Engineer: The surface this nanobody covers is a patch of strands and loops, with both hydrophobic and charged side chains, on an OmpA-like domain-containing protein from an unclassified Caulobacter.

The target is: MMKRRDVLALAAGLSGLAVTRAAASSRPIPFTIVYFKPGGYEIDQRSVEDIPKLAARMLDPAEGSFGGRVSVKGHADGVELEAGLKRLALNRAQVVVETLVAAGVPRRRFFIEAAAEPMYPNDKADQRNCMAMVAW

The starting binder is: EVQLVESGGGLVQAGGSLRLSCVASGITVSDSILAWYRQPPGNERDWVATIFPRFINYADSVKGRFTVSRDNAKNTLYLQMNSLEPEDTATYYCWDHEHDIWGQGTLVTVSS

Modelled complex:
């Protein structure tokens, strides 16, 4: 789609309500999950292809979230936490932020968090927890 | 096969309440990311709320009026809607994030 214009930044100054009206009508998914390879902060191949799409949404003045704050919360699975990888959740969030900044999203939009516990707690080896959630 | 079946919609007067149900099969609701969306007549689907295994997020327009919950024994997601307004009129859908599966929806009509 397609009528999305690369507006030179001016559209963000019009009105927050005007910016949100039509964007909510298509498929307002208020978050994206970026997956990582276990044990580290290398983005999983399946999520690498999603990064340009995510950046494009954040830069689209027709999106309801245009110009707004973006939360990036990193997670680790139970096995990683037991192995003492204390900074892994934070590093995952930081990698996502740097990747989106490299794609043109202003750094000042991002707020980084690290989850103390897995999102999916039932199986500590559940690799769905090797991720960062980007929310806006 | 993942299936989601919504129910509980109907006609209600402004200020009233309804509780919607989404019965799930093929997934475990306590270990899933699930959402409620709504589609007002003639419009696109709008996000209402998302329930994660450990927390719930709501759209600003429904905060304080709508509550999401689940009954793990019945594998069912609920949407309790209070203080309903005519602009809440929509077909309500539940959605499973992992499989990108939607239910067929249940219609809520709020009359003045």
């Amino acid at each position: 789609m397609m009528k999305r214009r690369d507006v030179l930044a001016l559209a963000a100054g019009l009105s927050g309500l005007a910016v949100t009206r039509a964007a909510a009508s298509s498929r307002p998914i208020p978050f994206t999950i970026v997956y990582f390879k276990p044990g580290g902060y290398e983005i999983d191949q399946r999520s690498v292809e999603d990064i340009p799409k995510l950046a494009a949404r954040m830069l689209d003045p027709a999106e309801g979230s245009f110009g707004g704050r973006v939360s990036v919360k990193g997670h680790a699975d139970g096995v990683e936490l037991e192995a003492g990888l204390k900074r892994l959740a934070l590093n995952r969030a930081q990698v996502v932020v740097e990747t989106l900044v490299a794609a043109g999203v202003p750094r000042r939009r991002f707020f980084i968090e690290a989850a103390a516990e897995p999102m999916y707690p039932n199986d500590k080896a559940d690799q769905r927890n090797c991720m960062a959630m980007v929310a806006w | 096969e993942v299936q989601l079946v919504e129910s509980g919609g109907g006609l209600v007067q402004a200020g009233g309440s309804l509780r919607l149900s989404c019965v799930a099969s093929g997934i475990t609701v306590s270990d899933s990311i699930l959402a409620w969306y709504r589609q007002p007549p003639g419009n696109e689907r709008d996000w209402v709320a998302t329930i994660f295994p450990r927390f719930i997020n709501y759209a600003d327009s429904v905060k304080g009026r709508f509550t999401v919950s689940r009954d793990n024994a019945k594998n069912t997601l609920y949407l309790q809607m209070n203080s309903l307004e005519p602009e809440d009129t929509a077909t309500y859908y539940c959605w499973d994030h992992e499989h990108d599966i939607w239910g067929q929806g249940t219609l809520v009509t709020v009359s003045s």

Analyst: Every structure and every change in binding we discuss is a computed estimate, not a measurement. Numbering runs sequentially along each chain, without an antibody scheme.

Engineer: Compare the H97Y variant, in CDR3, with the starting binder: which is predicted to bind more tightly?

Analyst: The variant, which becomes the running best. His97 rests against target Phe31 and Ile33. Tyr97 keeps both contacts, reaches target Ile29 and hydrogen-bonds to the backbone of target Ile33. Its ring probably suits the hydrophobic strand while its hydroxyl adds a polar anchor.

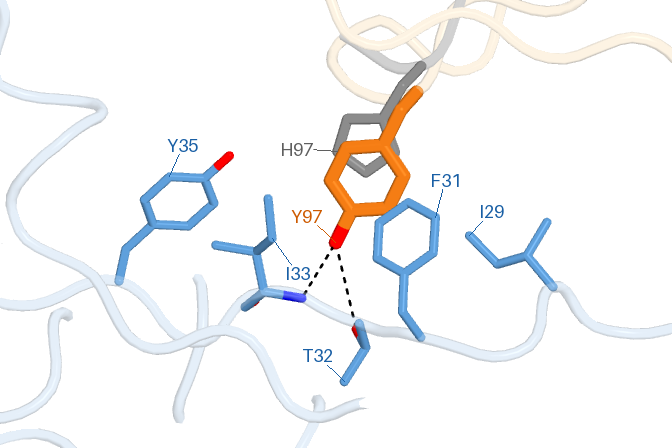
H97Y beside target Ile29, Phe31 and Ile33, with the old side chain gray, the new one orange and target residues blue. Throughout, dashed lines are the polar contacts of just the one model drawn; the text follows the consensus of the predictions, so the two can differ.

Engineer: Does F52W, in CDR2, give better predicted affinity than the running best?

Analyst: No, far poorer. Phe52 nestles against target Phe31, Met119 and Met133, whereas the tryptophan variant has no reliable placement. The larger ring may not fit there.

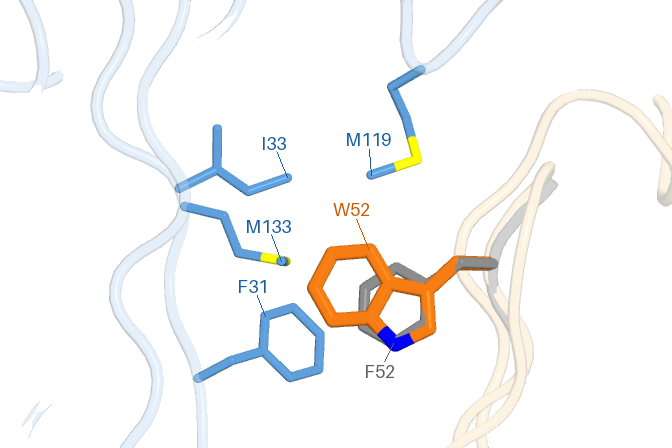
F52W with target Phe31, Met119 and Met133.

Engineer: How does D31A with I33V, both in CDR1, stack up?

Analyst: Far behind in predicted binding, with no dependable pose. Binder Asp31 forms a salt bridge and a backbone hydrogen bond with target Arg128, and binder Ile33 contacts target Phe31 and Tyr120. Losing either the charge or the hydrophobic bulk could be responsible.

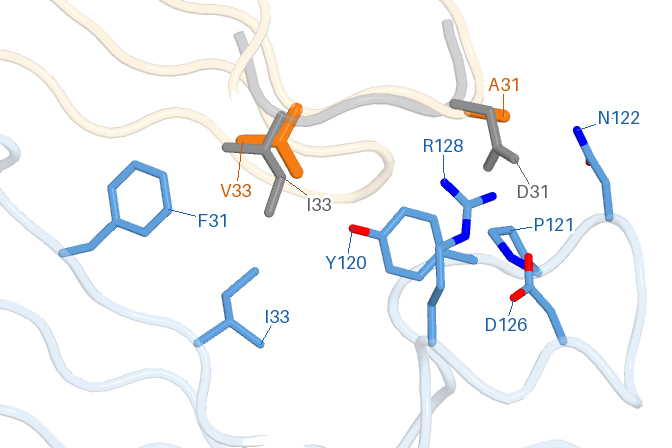
D31A and I33V near target Phe31, Tyr120 and Arg128.

Engineer: If you tried I56T and N57D in CDR2, what would you anticipate?

Analyst: A predicted improvement, so both carry forward. Neither position touches the target consistently before or after, leaving the gain unexplained.

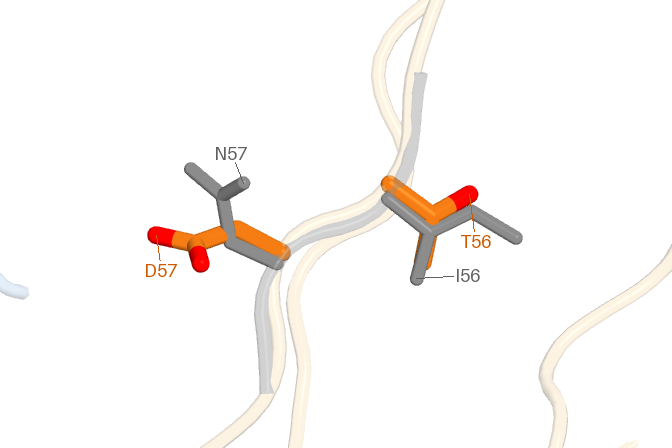
I56T and N57D, with no target residue close enough to draw.

Engineer: Which should bind more tightly, the running best or a variant with S30L and Y97Q?

Analyst: The running best, by a wide computed margin. Ser30 in CDR1 only grazes target Asn122, while Tyr97 grips the strand. The variant's pose is uncertain. Losing the ring is a plausible cause, but this pair cannot establish that.

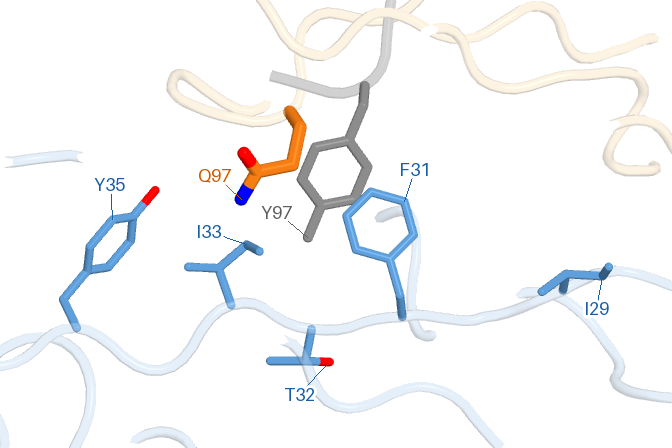
Y97Q beside target Ile29, Phe31 and Ile33.

Engineer: Does R54P, in CDR2, improve affinity?

Analyst: No, predicted affinity is far poorer. Arg54 forms a salt bridge with target Glu117, lies against Pro121 and hydrogen-bonds to the backbone of Pro118. The variant cannot be placed confidently. Proline lacks that charge and hydrogen-bond donors, and may also distort the loop.

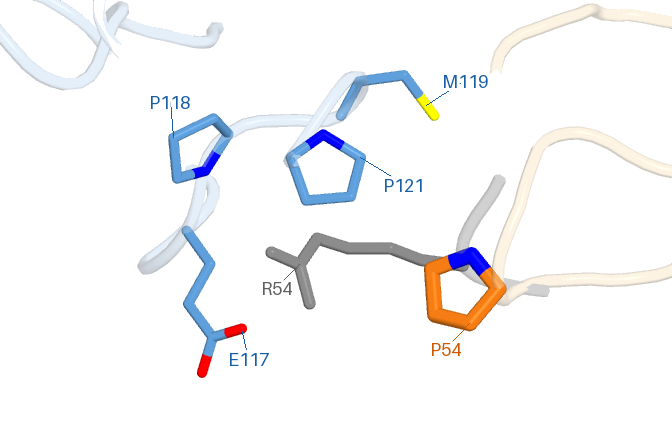
R54P laid onto the earlier design's pose, near target Glu117, Pro118 and Pro121.

Engineer: Where does D31S with R54K stand against the running best?

Analyst: Far behind, as modelled. Lys54 keeps the salt bridge to target Glu117 but loses arginine's packing and backbone hydrogen bond. Ser31 merely brushes target Tyr120 and Arg128, and binder Glu98 also loses its bridge to Arg128. Either substitution could account for the decline.

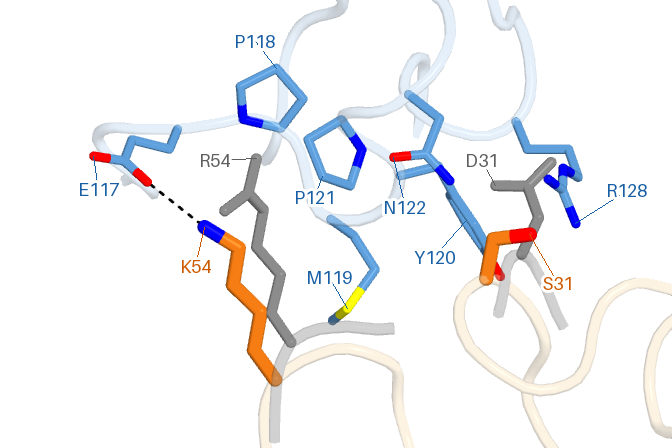
D31S and R54K with target Glu117, Tyr120 and Arg128.

Engineer: What would you anticipate from D31E with Y97R?

Analyst: A large predicted decline, without a trustworthy pose. Glu31 keeps the charge that pairs with target Arg128 but lengthens the side chain, while Arg97 brings a charge where tyrosine meets hydrophobic residues. Either might disrupt the fit.

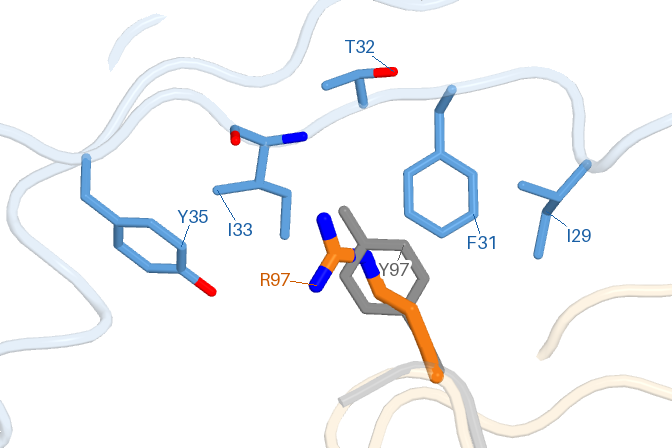
Y97R laid onto the earlier design's pose, beside target Phe31 and Ile33.

Engineer: Compare D100K, in CDR3, with the running best: which binds more tightly?

Analyst: D100K is predicted to, and it is kept. Neither side chain makes lasting target contact. Elsewhere, framework Asp46 and Trp47 gain hydrogen bonds to the backbone of target Arg27, so the charge reversal may act indirectly.

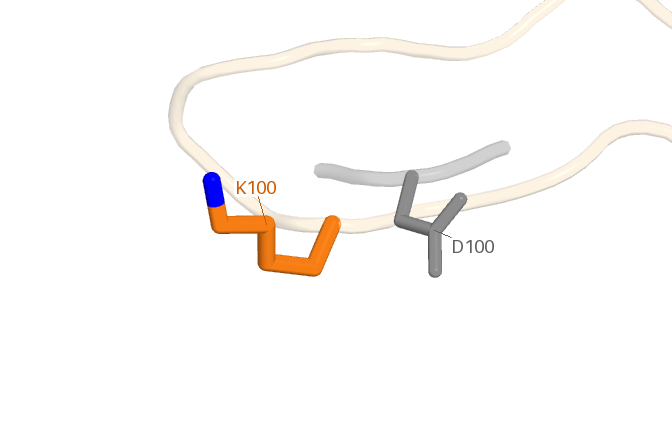
D100K, with no target residue near enough to show.

Engineer: Does Y97I give better affinity than the running best?

Analyst: No, far poorer in the prediction, and its placement is unresolved. Isoleucine has neither the ring that meets target Phe31 and Ile33 nor a hydroxyl for the backbone. This lone substitution suggests hydrophobicity is not enough here.

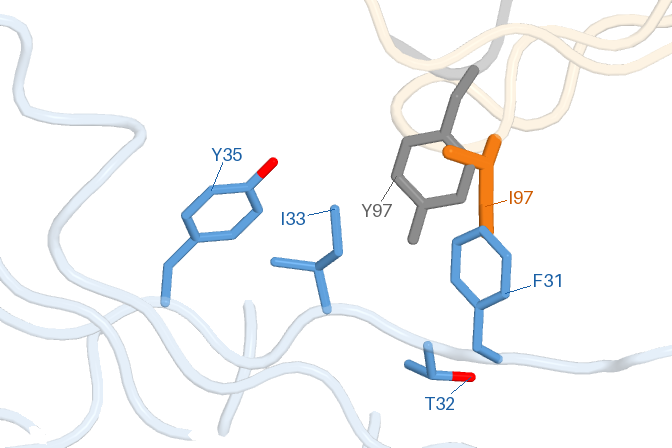
Y97I beside target Phe31 and Ile33.

Engineer: How does T50A with Y97L stack up?

Analyst: Far behind on computed binding. Ala50 in CDR2 still touches target Phe31, and Leu97 still meets target Phe31 and Ile33, but tyrosine's hydrogen bond disappears. Binder Ile33 gains contact with target Phe31, while binder Pro53 and Arg54 lose packing against target Met119 and Glu117, respectively. The missing bond may matter, though T50A could contribute.

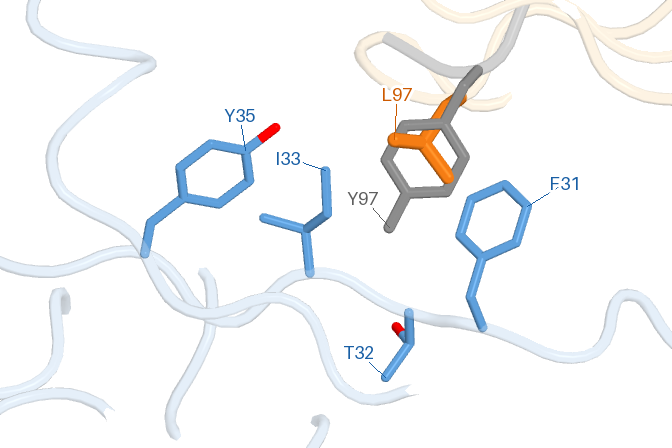
Y97L beside target Phe31 and Ile33.

Engineer: If you tried F52K, what would you expect?

Analyst: A steep predicted decline, with no reliable pose. It probably costs too much to put a charge where Phe52 meets the nonpolar target residues Phe31, Met119 and Met133.

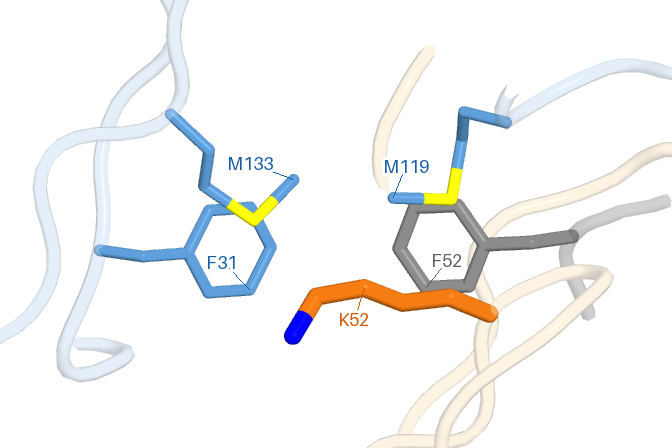
F52K with target Phe31, Met119 and Met133.

Engineer: Between E98D, in CDR3, and the running best, which binds more tightly?

Analyst: E98D, by prediction, so it carries forward. Both acids form a salt bridge with target Arg128, and binder Arg54 loses its contact with target Pro121. The shorter acid may hold the bridge with less flexibility, but the contacts show no clear cause.

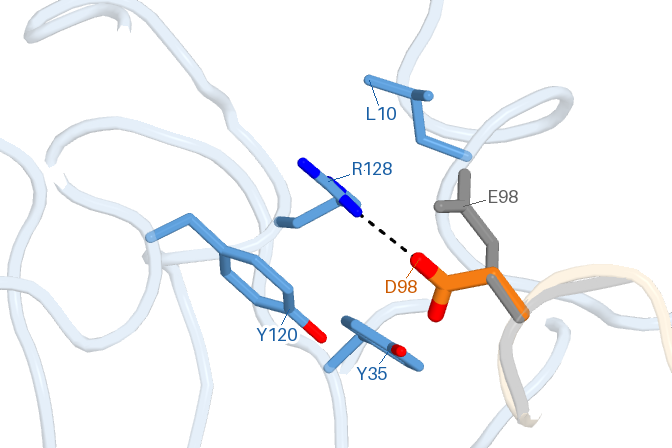
E98D near target Tyr120 and Arg128, with the old binder laid onto the new pose.

Engineer: Do T28I, F52S and D57L together give better affinity?

Analyst: Yes, better predicted affinity, and all three are kept. In CDR1, Thr28 grazes target Asn122, whereas Ile28 has no consistent contact. Ser52 gives up phenylalanine's packing and only skims target Met119. Meanwhile Leu57 settles against target Phe31, where Asp57 just brushes Pro30.

Binder Ile33 and Phe55 also gain contact with target Phe31, and binder Arg54 shifts its packing from target Glu117 to Met119. A small residue at 52 may let its neighbours cover the hydrophobic patch, but no single substitution can take the credit.

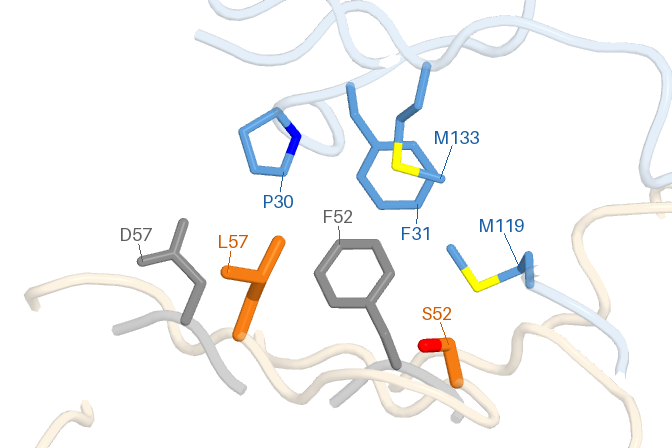
F52S and D57L with target Pro30, Phe31, Met119 and Met133.

Engineer: How does a variant with S52R, R54G and D98G stack up?

Analyst: Far behind in the prediction, with no credible placement. The glycines remove the side chains that pair with target Glu117 and Arg128, and Arg52 brings bulk and charge near target Met119. Any of these could hurt.

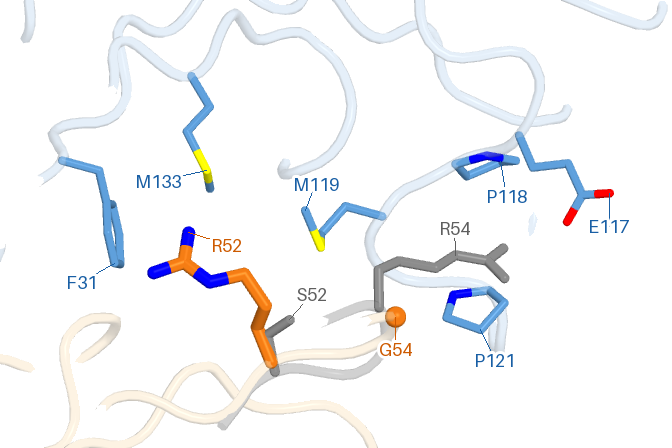
S52R and R54G laid onto the earlier design's pose, near target Phe31, Glu117 and Met119.

Engineer: Which design is best overall?

Analyst: The one carrying T28I, F52S, I56T, N57L, H97Y, E98D and D100K. It is predicted to bind far better than the start, with a confidently modelled interface.

Its sequence is: EVQLVESGGGLVQAGGSLRLSCVASGIIVSDSILAWYRQPPGNERDWVATISPRFTLYADSVKGRFTVSRDNAKNTLYLQMNSLEPEDTATYYCWDYDHKIWGQGTLVTVSS

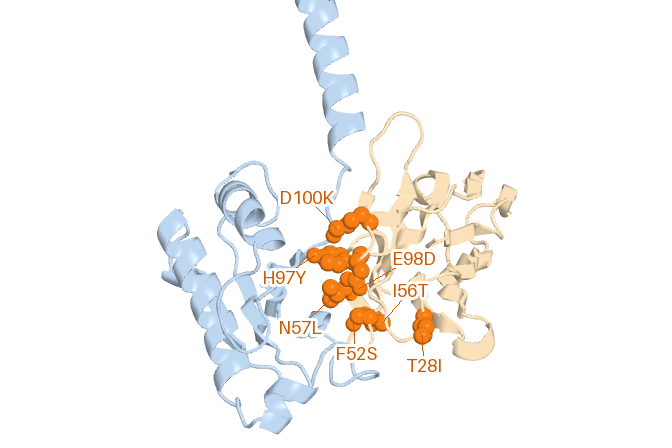
The final complex, with the target pale blue, the binder pale orange and side chains that differ from the start as orange spheres.

Engineer: What does this target want from a binder?

Analyst: The predictions favor hydrophobic cover over target Phe31, Met119 and Met133. Binder Phe55 spans that patch, with Ile33, Thr50 and Leu57 also meeting Phe31. They favor tyrosine at binder position 97, combining ring packing with a hydrogen bond to the strand's backbone. Framework Asp46 and Trp47 hold the target loop around Arg27.

Around the patch, they favor complementary charges: binder Arg54 for target Glu117, and binder Asp31 and Asp98 for target Arg128, although Asp31 is never changed alone.

They disfavor replacing Tyr97, putting proline at 54, or placing tryptophan or a positive charge at 52. Serine is tolerated at 52, at least in a design whose neighbouring side chains cover the hydrophobic patch.